The target is the Link domain of mouse hyaluronan and proteoglycan link protein 3.

Target sequence: VVFPYQSREGRYQLNFHEAQQACQEQGAMVATFEQLFRAWEEGLDWCNAGWLQDASVQYPIVLPRQPCGGLGLAPGVRSYGQRHHRLHRYDVFCFA

Starting minibinder sequence: GEEEEIERFLVEEIAESLSELREDGLRNPDELGSPEAEVAVEFISRILFLGDRRRFLREFERVRDMSPEEAARYLIRRSPEARRRFAEIWRELR

Predicted starting complex, target first:
Amino acid sequence: VVFPYQSREGRYQLNFHEAQQACQEQGAMVATFEQLFRAWEEGLDWCNAGWLQDASVQYPIVLPRQPCGGLGLAPGVRSYGQRHHRLHRYDVFCFA
Amino acid sequence: GEEEEIERFLVEEIAESLSELREDGLRNPDELGSPEAEVAVEFISRILFLGDRRRFLREFERVRDMSPEEAARYLIRRSPEARRRFAEIWRELR
């Protein structure tokens, strides 16, 4: 099961290493892209960017809406590409 | 030198984030922007403004019409202690 995780401190507080630790504390691992994509196919919609296992950062949208990329973007798993493990902070997708 | 490389890298990262924020149109600090905009706000606020979202968004209004690179250089020059903190991060990146 893929689930989004956000720090108790709020949105976008985790670098990659902190994200790995957060998932482990939840009894999970950071999700792979394949796991996230399949969860999106099953209806997972989360309007915040999150780390994946390969250090890519993505978010899944089933229903395009403001502010989730706006009405001009199709449904899908949207990507920011690879991000440096320590420089940037996001939420995370965990897999249990 | 290294100091010039650090500043160039910082300018590029900040400019990219400012460009994403300008495209979103976020103006009110109490409203949420798109995921792209909120990522940019977090990054710039943390790097240049000690995490102060409201202060950054007020300064962004002053530079909103500048090119992203001009705006990045302007904001970086107003935050000299931020450059020193970023230099430590950059050395770990490289």

All structures and effects on binding described here are computed predictions, not measurements.

## Trial 1

Does E36R/R46V favour binding or disfavour it? It is predicted to disfavour it strongly, so the starting design remains the template, the best design so far.

In the binder's second helix, Glu36 hydrogen-bonds to the target's Tyr59 and Tyr80, while Arg46 bonds to the backbone of target Leu87 and lies against Arg89. The variant cannot be placed reliably on the target. Lost polar anchors may be responsible, but neither change is tested alone.

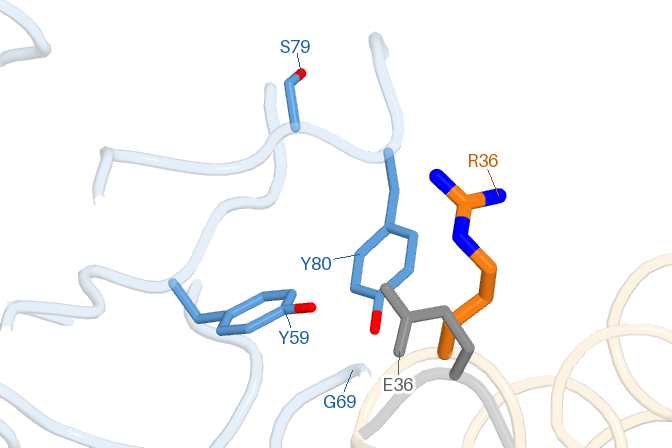
E36R near target Tyr59 and Tyr80, with the old side chain gray, the new one orange and target residues blue. The close-ups each come from a single predicted structure, whose polar contacts are dashed; a bond that most other predictions lack is treated as absent in the text.

## Trial 2

If L32H/E92L were built, would it beat the template? Probably not; it is expected to fall short.

Binder Leu32, in a loop, only grazes target Arg11 and Pro67. Glu92, in the fifth helix, forms a salt bridge with target Arg86 that leucine cannot make. That loss could matter, though the variant's binding position is too uncertain to tell.

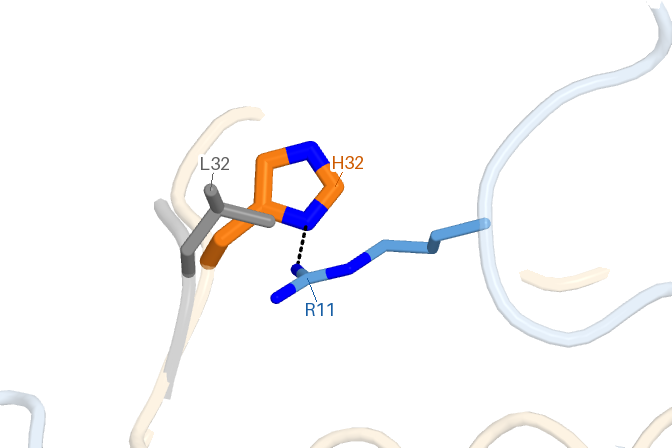
L32H near target Arg11.

## Trial 3

Is G33F/E42L cause for worry? No, it seems to leave predicted binding alone, and the template stays.

Binder loop position 33 skims target Arg11 and Pro67 as either glycine or phenylalanine. In the second helix, Leu42 keeps the glutamate's contact with target Tyr12 but loses Arg89, at no apparent net cost.

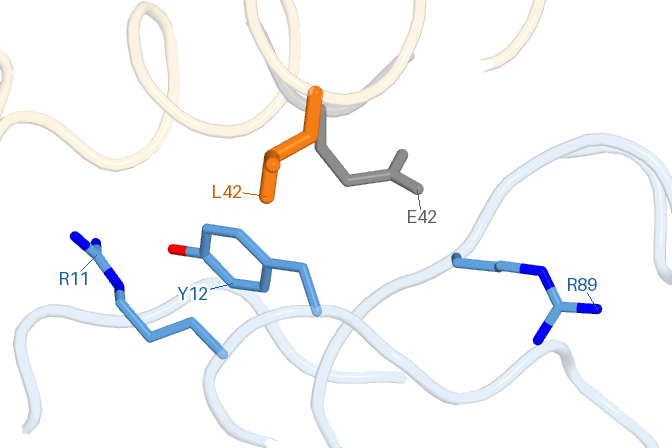
E42L near target Arg11, Tyr12 and Arg89.

## Trial 4

Does F9L/E42Y retain, exceed or fall short of the template's binding? It falls far short in the prediction.

Phe9, in the binder's first helix, rests against target Leu87, and Glu42 against Tyr12 and Arg89. No dependable complex emerges for the variant. Leucine may offer too little surface, or tyrosine may crowd its neighbours.

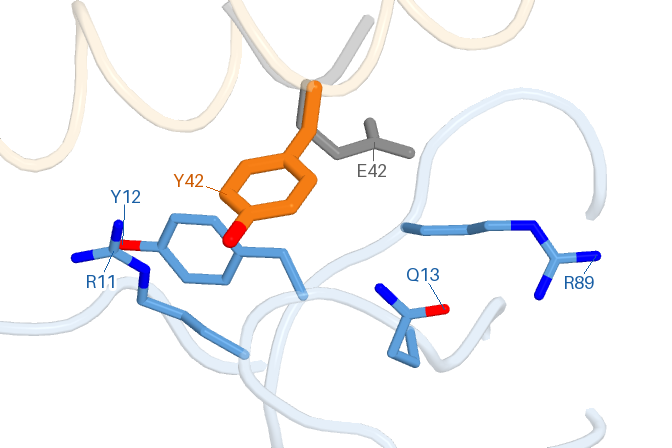
E42Y near target Arg11, Tyr12, Gln13 and Arg89.

## Trial 5

Is F43H a gain, a loss or neutral for binding? It is a predicted gain and becomes the template.

Phe43, in the binder's second helix, presses against target Leu87 and His88, which the smaller, more polar histidine only brushes. Binder Arg46 moves its hydrogen bond from the backbone of Leu87 to that of Tyr12, and binder Glu38 loses contact with Tyr12. The smaller ring may let the helix settle more favourably.

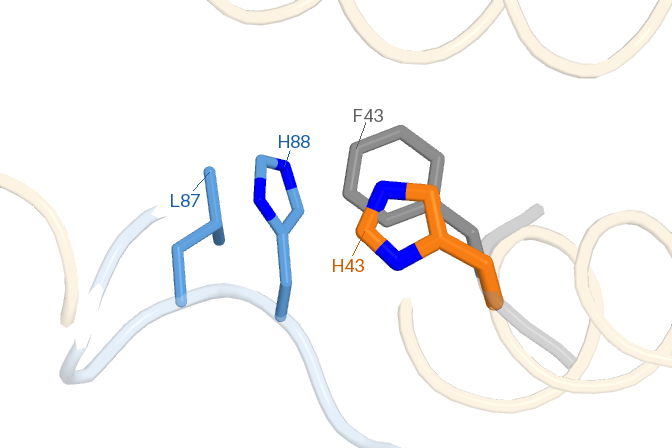
F43H near target Leu87 and His88.

## Trial 6

Does E61R bind more tightly or more loosely than the template? Neither; it is modelled to bind about as well and is not kept.

Position 61, in the binder's third helix, makes no lasting contact with the target as either residue, which probably explains why reversing its charge matters so little.

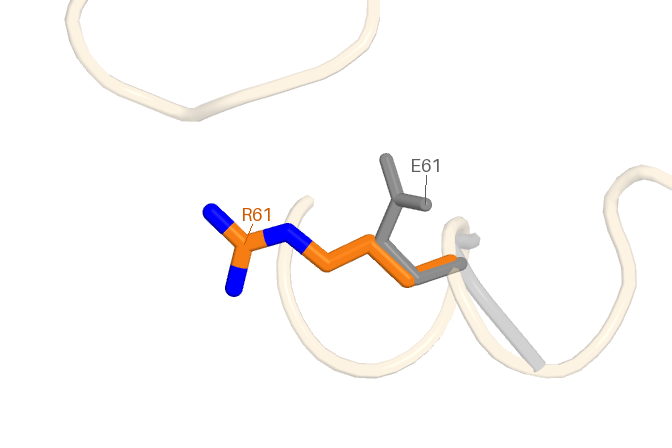
E61R, with no target residue close enough to be drawn.

## Trial 7

Does F9L/L93F favour binding or disfavour it? The prediction is that it disfavours it.

Binder Leu9 loses the phenylalanine's contact with target Leu87. In the fifth helix, Leu93 nestles against target His84, Arg86 and Leu87, whereas Phe93 keeps only Arg86. Binder Phe86 now reaches Leu87, but apparently cannot make up for the hydrophobic packing lost there.

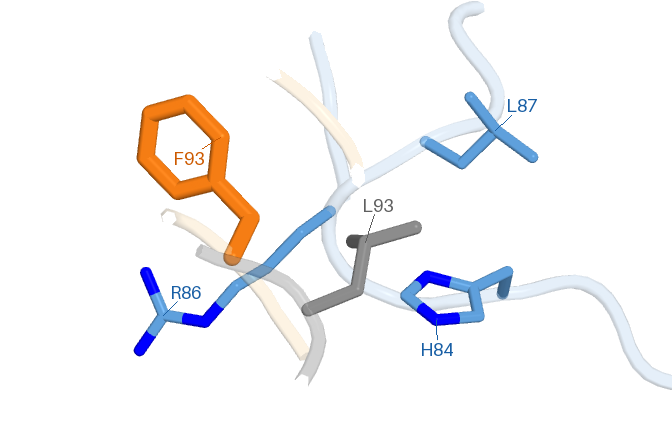
L93F near target His84, Arg86 and Leu87.

## Trial 8

Would F9Y/L93H outdo the template if it were made? Probably not; its predicted binding is far weaker.

Both binder positions normally cover target Leu87 with nonpolar side chains, and the variant finds no convincing placement. Polar groups may suit this greasy patch poorly, though either change could be responsible.

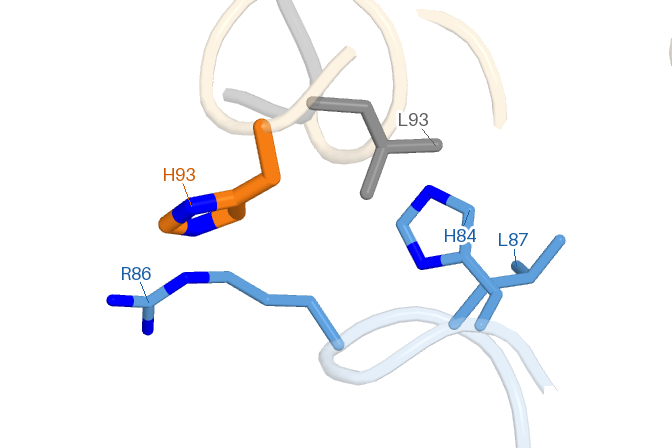
L93H near target His84, Arg86 and Leu87.

## Trial 9

Should we worry that E36M/R46N might wreck binding? Yes, binding is predicted to worsen greatly.

Binder Met36 keeps the backbone hydrogen bond and packing with target Tyr80 but loses Tyr59. The short Asn46 gives up the arginine's bond to the Tyr12 backbone and its contact with Arg89, merely grazing Gln13. Binder Phe9 also leaves Leu87. The original side chains' reach and hydrogen bonding plausibly help hold the binder in place.

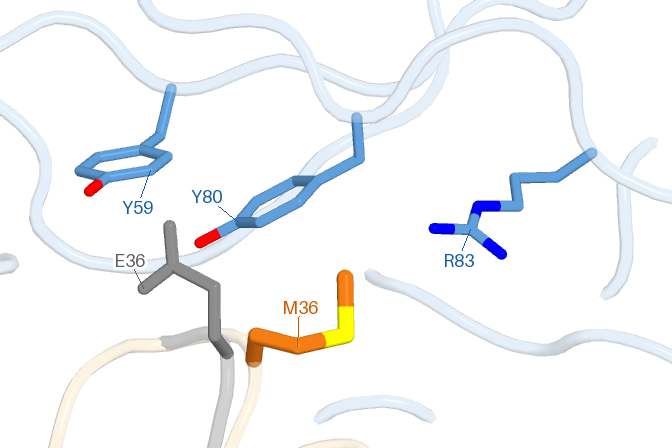
E36M near target Tyr59, Tyr80 and Arg83.

## Trial 10

Does E42L alone retain, exceed or fall short of the template's binding? It retains it in the prediction, and the template is unchanged.

Glutamate and leucine at binder position 42 both lean on target Tyr12. This suggests that the contact depends on the side chain's carbon atoms and needs no negative charge.

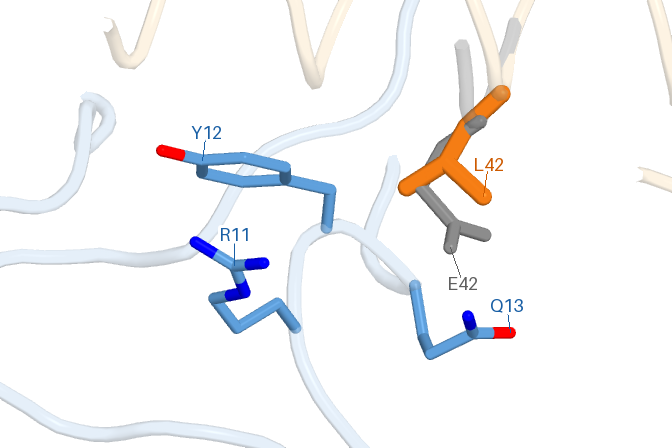
E42L near target Arg11, Tyr12 and Gln13.

## Trial 11

Does E20Y/E38D count as a gain, a loss or neutral? It is a computed gain, and both changes join the template.

Position 20, in the binder's first helix, has no persistent target contact before or after. In the second helix, Asp38 preserves the glutamate's packing and salt bridge with target Arg11. A shorter acid might hold that bridge with less flexibility, but the contacts do not explain the gain or show which change produces it.

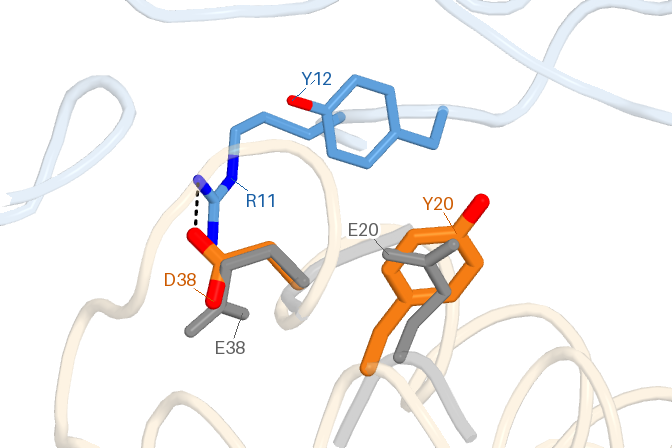
E38D and E20Y, with target Arg11 and Tyr12.

## Trial 12

Does V39I/L93M hold the target more tightly or more loosely than the template does? More loosely, according to the prediction.

In the binder's second helix, Ile39 keeps valine's contacts with target Tyr12 and Tyr90 and adds Tyr80. Met93 touches target His84 and Leu87, as leucine does. However, binder Pro35 loses its backbone hydrogen bond to Tyr80, and Glu36 its packing against Tyr59. Isoleucine may nudge the helix aside, or the flexible methionine may fit less snugly.

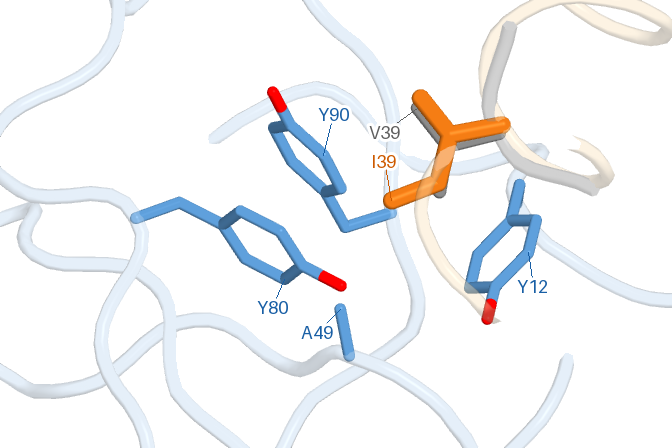
V39I near target Tyr12, Ala49, Tyr80 and Tyr90.

## Trial 13

Does E16D/L93M help binding or hinder it? It is predicted to hinder it.

Glu16, in the binder's first helix, forms a salt bridge with target Arg83 that the shorter aspartate apparently cannot reach. Met93 again keeps His84 and Leu87. The lost bridge is a possible cause, but so is the methionine, which this variant shares with the previous one.

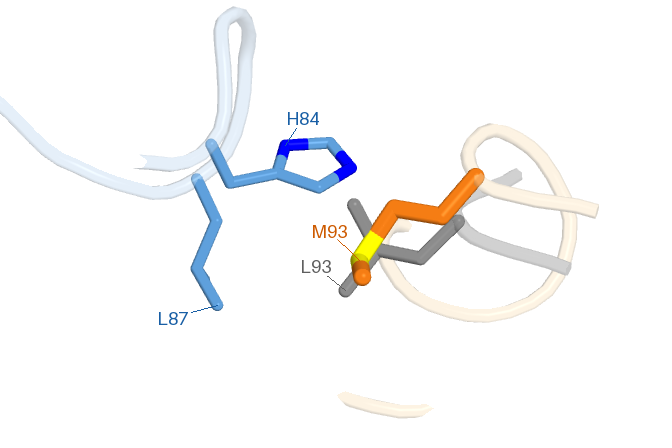
L93M near target His84 and Leu87.

## Trial 14

If R46D/L93A were built, would it beat the template? Probably not; it is expected to fall far short.

Aspartate might seem a good partner for target Arg89, but it can neither match binder Arg46's reach nor donate its hydrogen bond to the Tyr12 backbone. Alanine also removes most of the side chain covering target His84 and Leu87. These explanations are tentative, since the variant has no well-defined binding position.

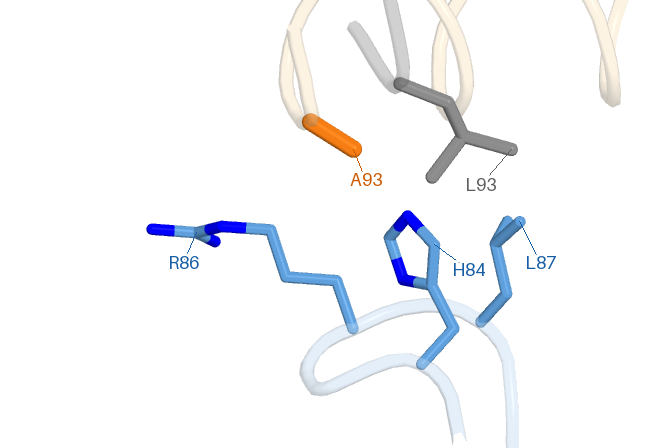
L93A near target His84, Arg86 and Leu87.

## Trial 15

Is there reason to fear E13V? Yes, predicted binding drops sharply.

Glu13, in the binder's first helix, lies along target Leu87 and hydrogen-bonds to His88. The short, nonpolar valine does neither. Binder His43 shifts from Leu87 to His88 and the Arg89 backbone, and Glu42 gains a hydrogen bond to target Gln13, without compensating. This single change suggests that position 13 needs glutamate's length, its polar tip or both.

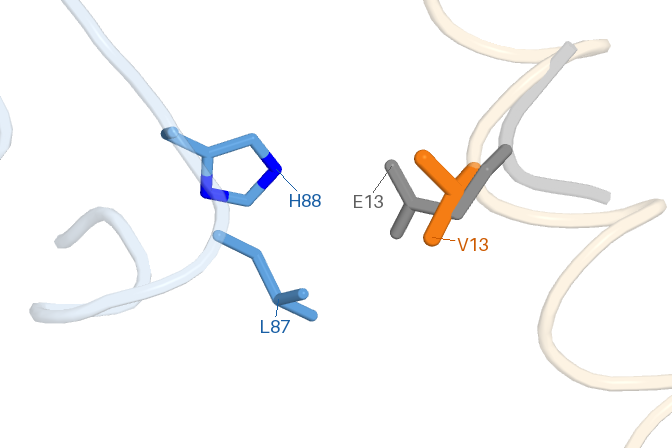
E13V near target Leu87 and His88.

## Trial 16

Does S34N/V39F retain, exceed or fall short of the template's binding? It is predicted to exceed it and becomes the template.

In the binder's loop, Ser34 only skims target Pro67 and Gly69, whereas Asn34 makes a backbone-to-backbone hydrogen bond with Pro67. Phe39 keeps target Tyr12 and Tyr90 and adds His88, plausibly filling this aromatic pocket better than valine. Target Arg83 switches its salt bridge from binder Glu16 to Glu36, while binder Pro35 loses its contact with Cys47 and its backbone bond to Tyr80. The gain belongs to the pair, as neither change is tried alone.

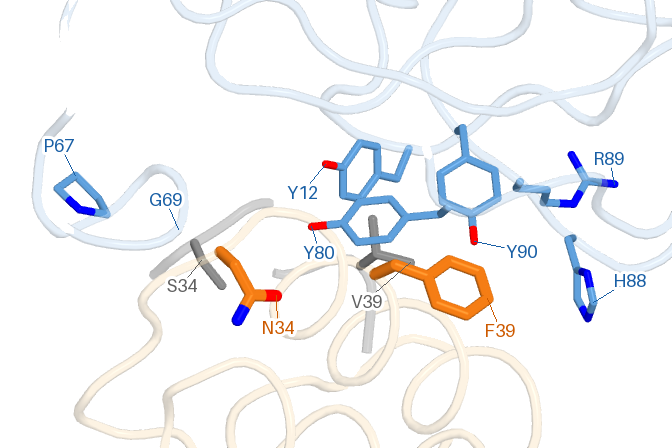
V39F and S34N near target Tyr12, Pro67, His88 and Tyr90.

## Trial 17

Is E42R a gain, a loss or neutral? It is a predicted loss.

Binder Arg42 still touches target Tyr12, but also brings its positive charge up against Arg11, and binder Glu36 loses its salt bridge with Arg83. Since neutral leucine is tolerated here in earlier templates, repulsion is a likelier cause than removal of the acid.

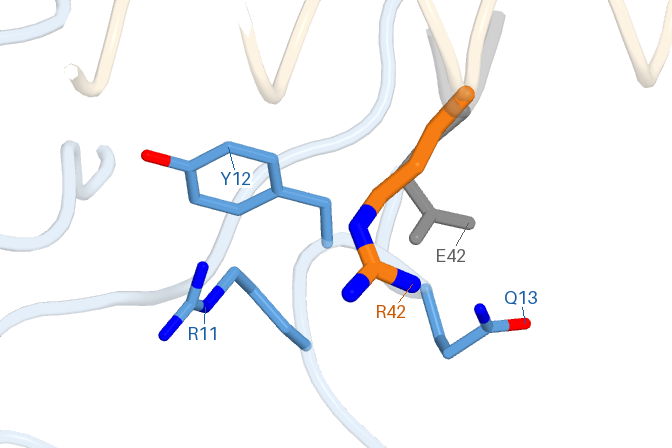
E42R near target Arg11, Tyr12 and Gln13.

## Trial 18

Does D38P/R46I bind more tightly or more loosely than the template? Far more loosely, the prediction indicates.

The variant cannot be positioned with any certainty. Proline cannot form binder Asp38's salt bridge with target Arg11 and may distort the helix. Isoleucine cannot supply Arg46's hydrogen bond to the Tyr12 backbone. Either could contribute.

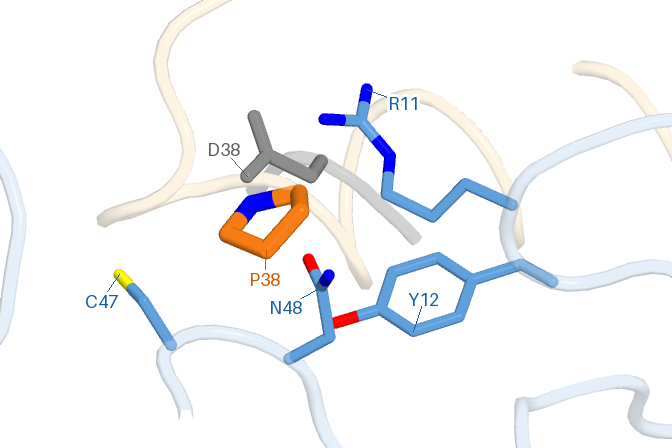
D38P near target Arg11, Tyr12, Cys47 and Asn48.

## The resulting design

The best design carries E20Y/S34N/E38D/V39F/F43H. It is predicted to bind far better than the starting design, with a confidently modelled interface.

Final sequence: GEEEEIERFLVEEIAESLSYLREDGLRNPDELGNPEADFAVEHISRILFLGDRRRFLREFERVRDMSPEEAARYLIRRSPEARRRFAEIWRELR

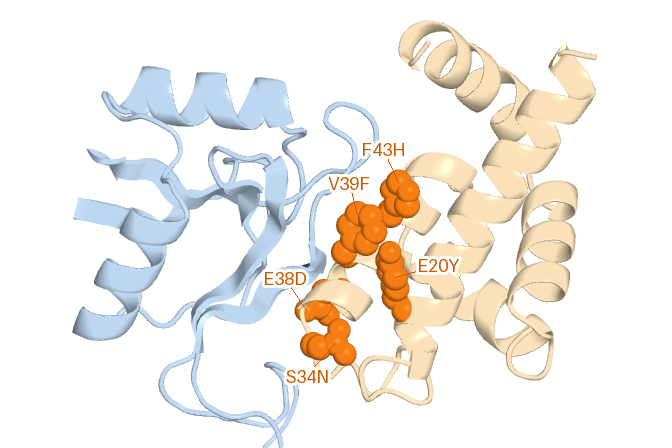
The final complex, with the target pale blue, the binder pale orange and side chains that differ from the start as orange spheres.

## What this target wants

Around the target's Leu87 and His88, the predictions favour binder Phe9 and Leu93 for nonpolar cover, Glu13 for reach and hydrogen bonding, and histidine over phenylalanine at 43. Among the target's tyrosines, they favour Phe39 against Tyr12 and Tyr90, introduced together with Asn34 beside Pro67, while Pro35 rests against Tyr59 and Tyr80.

Acids at binder positions 36, 38 and 92 pair with target Arg83, Arg11 and Arg86, respectively. Binder Arg46 appears worth keeping for its hydrogen bond to the target backbone, despite the like charge of nearby Arg89. Position 42 accepts glutamate or leucine.

The clearest things to avoid are valine at 13 and arginine at 42, each unfavourable on its own. Every variant replacing binder Phe9, Glu36, Arg46, Glu92 or Leu93 is also predicted to bind worse, but those changes always come in pairs, so each residue's importance is less certain.